Client: Which surface of the target does the binder cover? The target is a nuclear transport factor 2 family protein from an Acidobacteriota bacterium, possibly just one domain of it, and the design is a 63-residue minibinder.

Target sequence: MEKTAMRTWRLVLGVVLVGFGIGYLSAQDRGSPGELTAQDRLDIQDLYWRYAHGQNFADAELFASAFSEDGVFRVSPTRAAVGRDEIAELIAGSFAGRVGDSGRRHWQNGWRITPSPEGARGRVYWLVFDVGKGDPVPGLPVDGRRGPQFRSTGVYEDVYVRTSEGWRIQSRMLNWDEAPAD

Starting binder: MDEKIETSFWILFAENGRDGVDLDAAFLFFSRHHPDFPATEENRARFRRMSADFLREHGHYFR

Predicted structure:
């Protein structure tokens, strides 16, 4: 019996086991469907606050940080921003030069988070108020009303993925609730 | 790219628009904040078309 052959097999086996363990842990983190822990649900909900806080207080980087690096922010059926840099640029433009407060309050509620092959999916209701803070946007309608006014509501359809940074929004689609056409 | 500008326009109006728009002031504001959409006559016409399309699709939010 050759001692060299036995050592070679032991080293090969050890390398394989370590590599397999690393790959197994990575696969588990990337969408283990069928079960979400309480911490998973809390971590996903934190993305809602990054999204809302970023919008409400004119923090485009915080807003974009809720998305994965290749995330999709679909604001309508035909309009989207793709990737964090584009998402940050888009939302910053929507602040219309306001700093520190966008004049909007995004509220999210009634979320339903379920396991999925991608990781998780969500359905989330939004409610947005215009609170009349910040300078008026030149040329857009001057808000003649005082105090908080209803602006919009709708449903987010979300896909969440686990990344090396934790949970992130892979895609968010905005389904605006429109009044019936006349 | 035109899609990016149209998306930026759309979200600006969705988040800030109300009834009644001063299109000339809004155009100059938008072009000032979007270097890839300078204040040319061609872009003014595009801005007016985007505004008309938006109001046709979503003006009911602002009545």
């Amino acid at each position: 019996m050759e001692k060299t052959a036995m050592r070679t097999w032991r080293l090969v086996l050890g390398v394989v086991l370590v590599g397999f363990g690393i790959g197994y842990l990575s696969a588990q983190d990337r969408g283990s469907p069928g079960e979400l822990t309480a911490q998973d649900r809390l971590d996903i909900q934190d993305l809602y606050w990054r999204y809302a806080h970023g919008q409400n207080f004119a923090d485009a980087e915080l807003f974009a940080s809720a998305f994965s690096e290749d995330g999709v922010f679909r604001v309508s059926p035909t309009r989207a921003a793709v990737g964090r840099d584009e998402i940050a640029e888009l939302i910053a433009g929507s602040f219309a030069g306001r700093v520190g407060d966008s004049g909007r309050r995004h509220w999210q509620n009634g979320w339903r988070i379920t396991p999925s092959p991608e990781g998780a999916r969500g359905r989330v209701y939004w409610l947005v108020f215009d609170v009349g803070k910040g300078d008026p946007v030149p040329g857009l309608p001057v808000d003649g009303r005082r105090g908080p006014q209803f602006r919009s509501t709708g449903v987010y359809e979300d896909v969440y993925v686990r990344t090396s940074e934790g949970w992130r929004i892979q895609s968010r689609m905005l389904n605006w609730d429109e009044a019936p056409a006349d | 790219m035109d899609e990016k500008i149209e998306t930026s326009f759309w979200i600006l109006f969705a988040e800030n628009g109300r009834d009644g728009v001063d299109l000339d002031a809004a155009f100059l504001f938008f072009s000032r904040h979007h270097p890839d959409f300078p204040a040319t006559e061609e872009n003014r016409a595009r801005f007016r078309r985007m505004s008309a399309d938006f109001l046709r699709e979503h003006g009911h939010y602002f009545r």

Consultant: The site spans a helix, neighbouring strands and loops, and the target's C-terminal tail. All structures and binding effects here are computed, not measured, and could be mistaken. We compare each mutant with the baseline, the best design so far, and mutations always refer to the binder.

Client: Is V21T+H58N, in a loop and helix 3, predicted to gain or lose affinity?

Consultant: The starting binder has no reliable placement, so its contacts are unknown. The prediction is neither gain nor loss. These small polar replacements leave the placement uncertain, and the baseline stays.

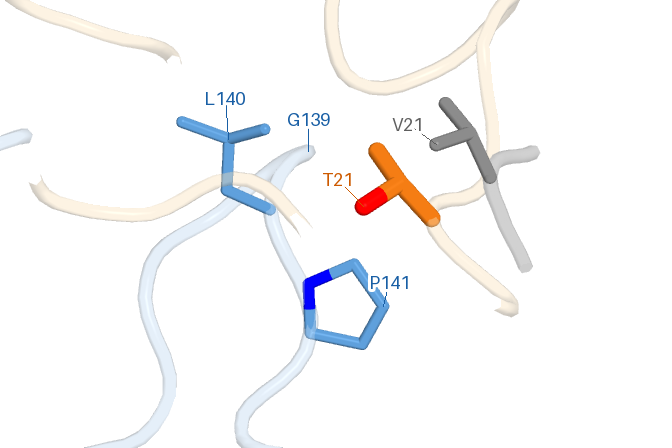
V21T near target G139, L140 and P141, with the old side chain gray, the new one orange and target residues blue. Each close-up shows one of several predicted models, with close polar atoms joined by dashes; the text counts only contacts that most of the models share.

Client: Where does L12M+E57D, in helices 1 and 3, land relative to the baseline?

Consultant: On par, by prediction. One position stays hydrophobic and the other acidic, and still no clear binding mode emerges.

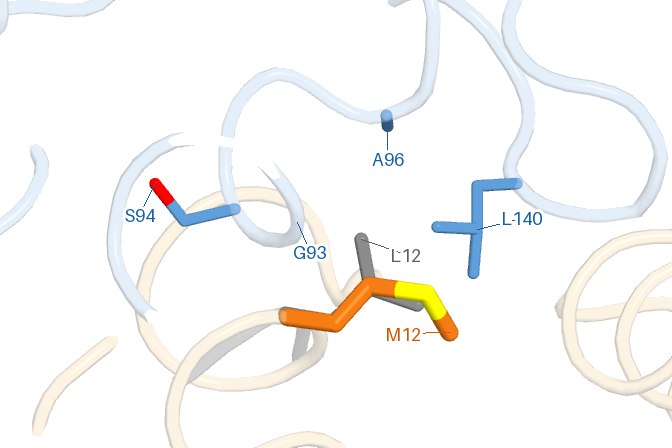
L12M near target G93, S94, A96 and L140.

Client: Does A14F+F29W, in helices 1 and 2, reduce predicted affinity?

Consultant: Yes, it reduces it. Both side chains grow, but without a trustworthy arrangement I cannot say whether crowding is responsible.

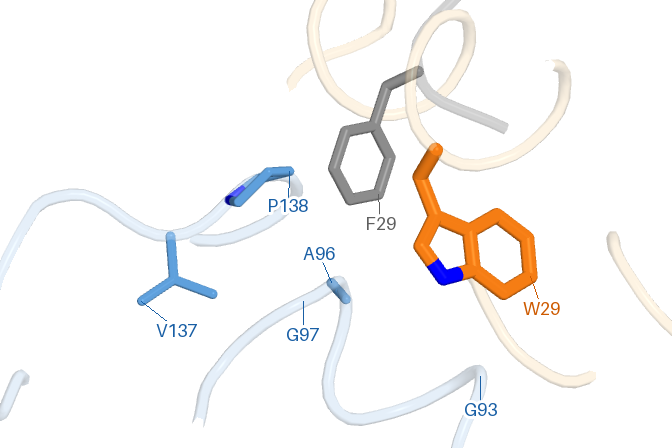
F29W near target G93, A96, G97, V137 and P138.

Client: Would N16I+D19M, in helix 1 and the following loop, compromise the modelled hold?

Consultant: Yes, it likely would. Two polar side chains become hydrophobic, though no dependable contacts are available to explain the decline.

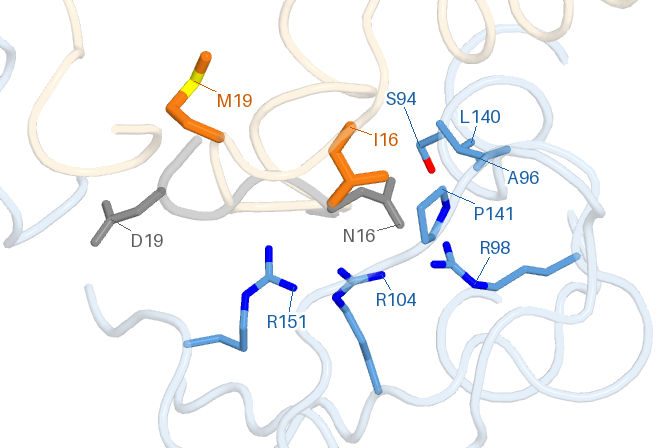
N16I+D19M near target S94, R98, R104, L140 and R151.

Client: Does K4I+F62Y, near opposite ends of the binder, gain or lose?

Consultant: It loses predicted affinity. A positive charge goes and a hydroxyl arrives, but the complex remains too uncertain to blame either.

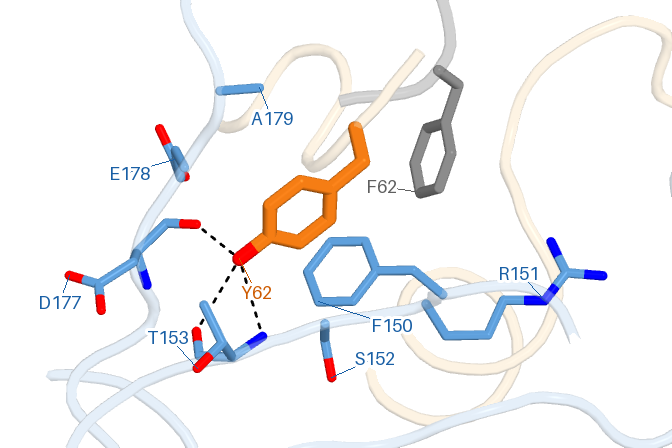
F62Y near target F150, R151, S152 and D177, with the old binder laid onto the new pose.

Client: Where does E6D+R18K, in helix 1 and the next loop, land?

Consultant: Below the baseline in the prediction. Both charges survive on shorter side chains, and the unresolved interface offers no explanation.

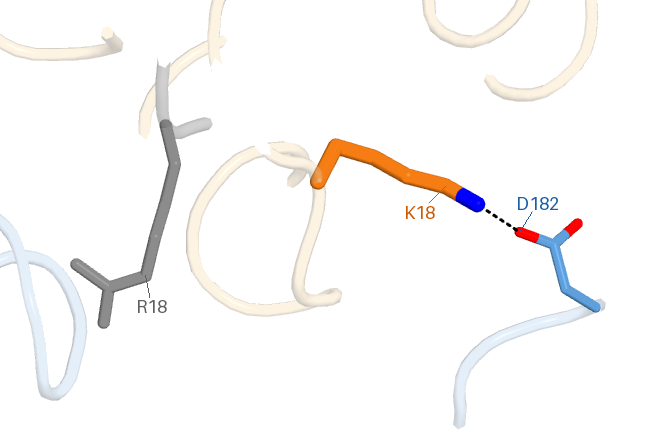
R18K near target D182, with the old binder laid onto the new pose.

Client: Does V21A+F29Y reduce the expected affinity?

Consultant: No, it leaves it about as it is. Trimming the loop residue and adding a hydroxyl in helix 2 does not settle the binder, so we still have the starting sequence.

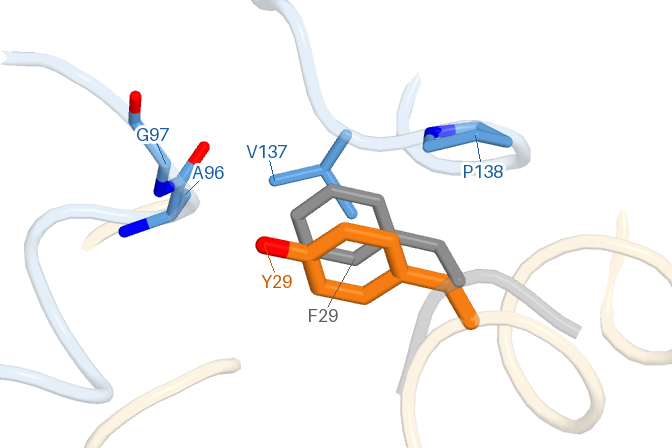
F29Y near target A96, G97, V137 and P138.

Client: Would L12F+S51A, in helices 1 and 3, compromise the hold?

Consultant: Unlikely; the predicted hold tightens greatly, and this becomes the baseline. The binder now has a defined position, with F12 against target L140 and A51 making no lasting target contact. The ring may supply a hydrophobic foothold, while alanine may stabilize its helix. Because they arrive together, neither gets sole credit.

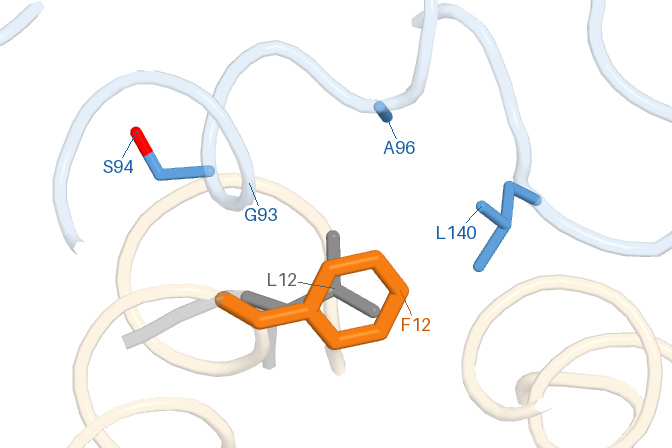
L12F near target G93, S94, A96 and L140.

Client: E57, in helix 3, has no consistent contact with the target. Does E57K gain or lose affinity?

Consultant: It is predicted to lose, so it is set aside. K57 forms a backbone-to-backbone hydrogen bond with target A179, but that bond needs no lysine side chain and does not explain the loss.

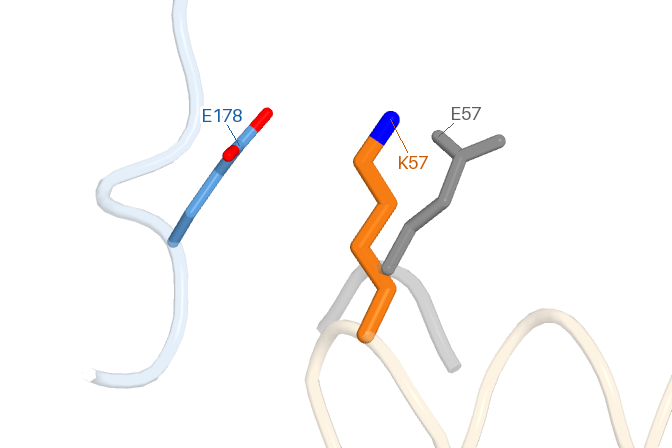
E57K near target E178.

Client: Where does S8H+E57K land? S8, in helix 1, only grazes target L90.

Consultant: Above the baseline by prediction, and both mutations carry forward. H8 rests against target E89 and L90, while K57 meets E178 and bonds to the A179 backbone. Binder R18 gains a salt bridge to target D130, though it also nears the like-charged R151, and binder H58 bonds to the target's D177 backbone. Since E57K alone does worse, histidine appears to make the difference, perhaps by reaching surface that serine cannot.

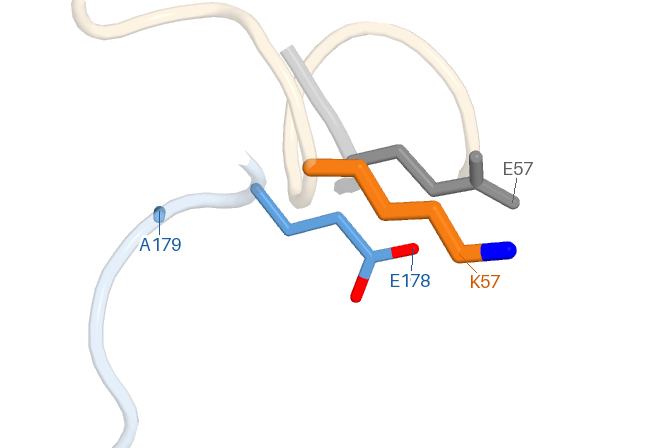
E57K near target E178 and A179.

Client: R56, in helix 3, just brushes target A179. Does R56W reduce affinity?

Consultant: Yes, the prediction drops. W56 finds no stable partner, binder K57 leaves target E178, and binder H58 loses its bond to D177. The bulky ring may unsettle the helix beside the target's tail.

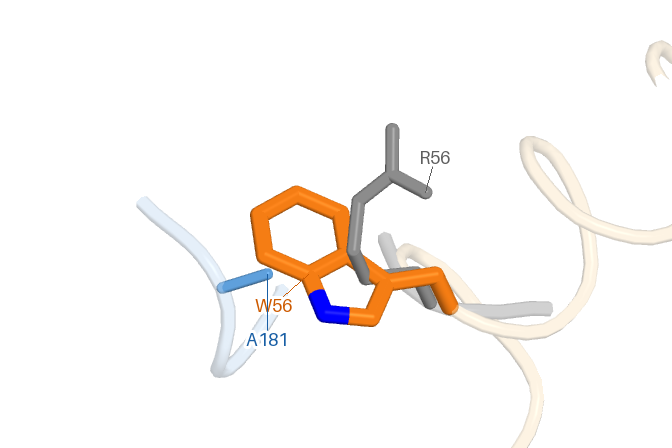
R56W near target A181.

Client: Would E6R+G17Q compromise the hold? E6 lightly touches target R79, and the backbone of loop residue G17 hydrogen-bonds to target R151.

Consultant: Yes, severely in the model. Both contacts persist, but binder F54 loses target W176, and binder K57 loses E178 and A179. Placing arginine beside arginine could be unfavorable, and replacing glycine could strain the loop; this pair cannot distinguish those effects.

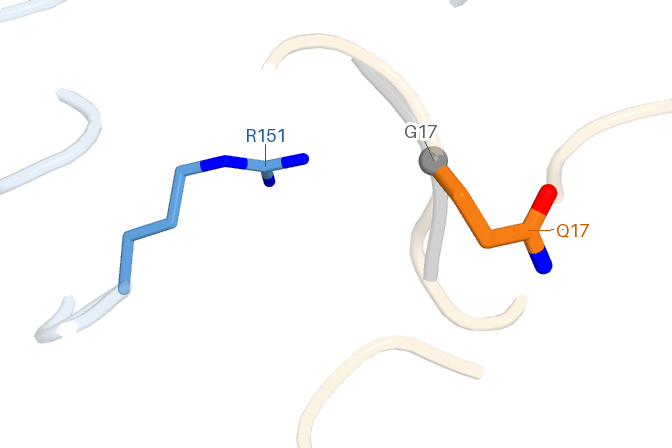
G17Q near target R151.

Client: Does G17H+Y61E gain or lose? Y61, in helix 3, lies against target F150, S152 and W176 and bonds to the D177 backbone.

Consultant: It loses a great deal of predicted affinity. H17 keeps the backbone bond to R151, but E61 merely skims target E178 and A179. Binder E15, F54 and K57 lose contacts with H106, W176 and E178 respectively, despite some gains elsewhere. Trading an aromatic ring for an acid beside an acidic tail is a plausible cause. However, both mutants that replace G17 fare badly, so the glycine may matter too.

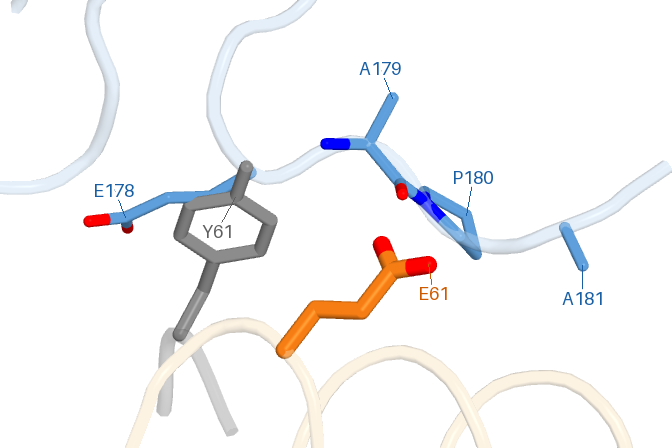
Y61E near target E178, A179, P180 and A181, with the old binder laid onto the new pose.

Client: Where does N16Y+K57H land? N16 hydrogen-bonds to target R98, R104 and the S94 backbone, while K57 contacts E178 and A179.

Consultant: Far below the baseline, as computed. H57 keeps the lysine's contacts. Y16 retains the bonds to S94 and R98 and reaches target F95, A96 and V137, but loses R104. The binder's E15 contact with S94 and its R18 salt bridge to D130 also disappear. A compact amide may suit this polar spot better than a large ring, although losing the charge at 57 could contribute.

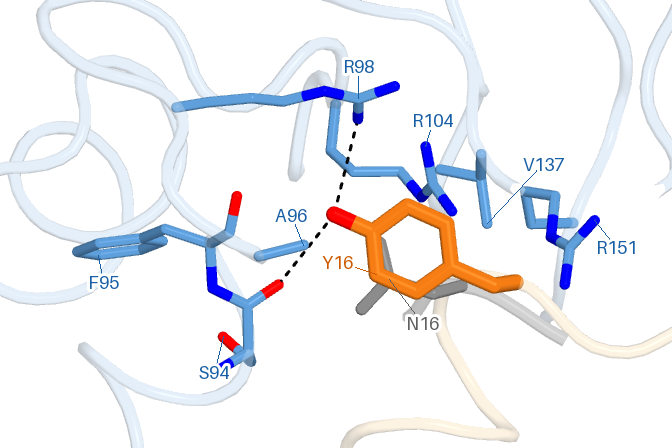
N16Y near target S94, F95, A96, R98, R104 and V137.

Client: F12 sits against target L140. Does F12L, which restores the original residue, reduce affinity?

Consultant: No, it raises predicted affinity greatly and becomes the baseline. L12 only glances off target G93 and S94, but the whole binder shifts. Its E3 and E6 now lie against target R79, with E6 forming a salt bridge, while contacts from binder T7 to R79, I11 to S94 and A14 to R151 go. With S8H, S51A and E57K present, the smaller side chain may let helix 1 seat better. A residue from an earlier successful mutant can be worth revisiting once its surroundings change.

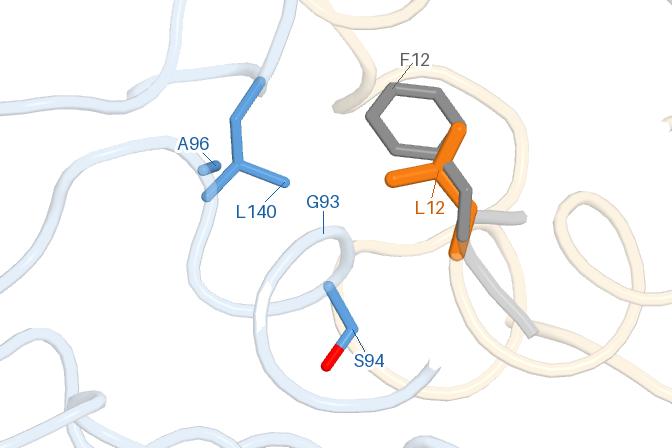
F12L near target G93, S94, A96 and L140.

Client: Would H8S+A45E compromise the hold? H8 now hydrogen-bonds to target E89 and leans on E89 and L90; A45, in helix 3, has no regular target contact.

Consultant: Yes, the prediction is a weaker hold. S8 scarcely reaches L90, and E45 gains no partner. Binder F29 and H34 lose target E89, while binder T7 trades V75 for R79. This fits the idea that histidine supports a cluster around E89, though A45E may share responsibility.

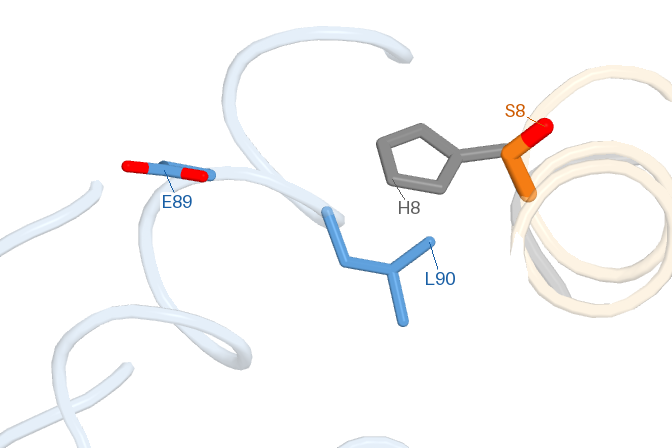
H8S near target E89 and L90.

Client: H60, in helix 3, contacts target E178 and pairs with the A179 backbone. Does H60N gain or lose?

Consultant: Neither, by prediction, so H60 stays. N60 preserves both interactions and adds a hydrogen bond to E178, while binder R63 picks up target R151. The backbone pairing is available to either residue, which may explain the tolerance.

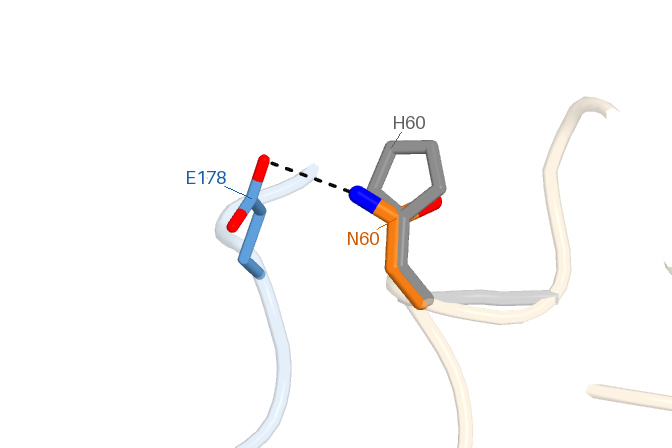
H60N near target E178.

Client: Where does R18Y+F62I land? Both are in loops: R18 now forms a salt bridge with target D182, and F62 rests on target W176.

Consultant: Below the baseline in predicted affinity. Y18 has no sustained target contact, I62 hardly reaches W176, and binder R63 also loses D182, including its salt bridge. Lost charge pairing and reduced aromatic contact are both plausible causes.

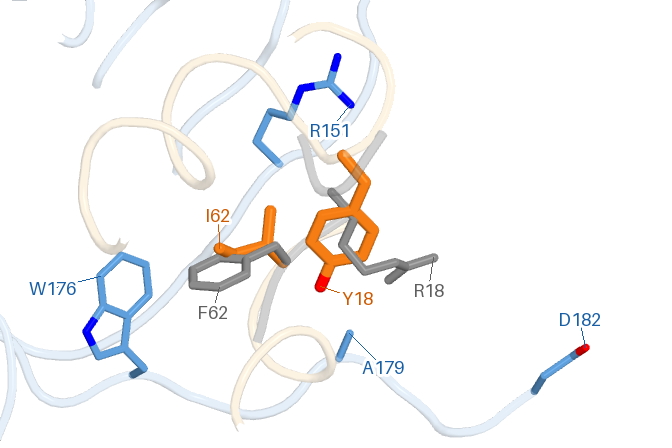
R18Y+F62I near target R151, W176, A179 and D182.

Client: Which design is best overall?

Consultant: The one carrying S8H+S51A+E57K, with leucine restored at 12. It is predicted to bind far better than the start, with a confidently modelled interface.

Final binder: MDEKIETHFWILFAENGRDGVDLDAAFLFFSRHHPDFPATEENRARFRRMAADFLRKHGHYFR

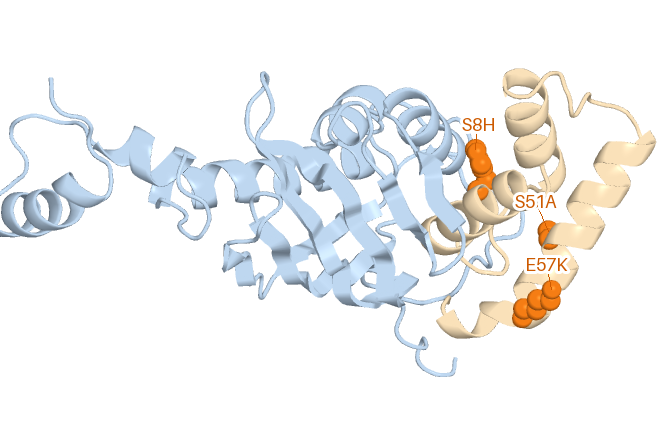
The final complex, with the target pale blue, the binder pale orange and side chains that differ from the start as orange spheres.

Client: What does this target want from a binder?

Consultant: The predictions favor a helix 1 that combines nonpolar contact with well-placed polar groups. Binder T7, W10 and I11 cover the patch around target F73, V75 and L90, and W10 and A14 meet W176. Acidic E3 and E6 face target R79, while binder K4 pairs with E86. Histidine at 8 joins binder F29, H33 and H34 around target E89. Binder E15 and N16 supply hydrogen bonds to target S94, R98, R104 and H106.

Toward the target's tail, the predictions favor aromatic Y61 and F62 against W176, positive R18 and R63 for D182, and backbone pairing from binder 60 to A179 and 63 to R151. Position 60 accepts histidine or asparagine. Several of these contacts are never probed singly, so their individual worth is uncertain.

In this setting, the predictions argue against phenylalanine at 12 and tryptophan at 56. More tentatively, because the evidence comes from paired mutations, they favor keeping glycine at 17 and avoiding arginine at 6, serine at 8, tyrosine at 16 or 18, glutamate at 61 and isoleucine at 62.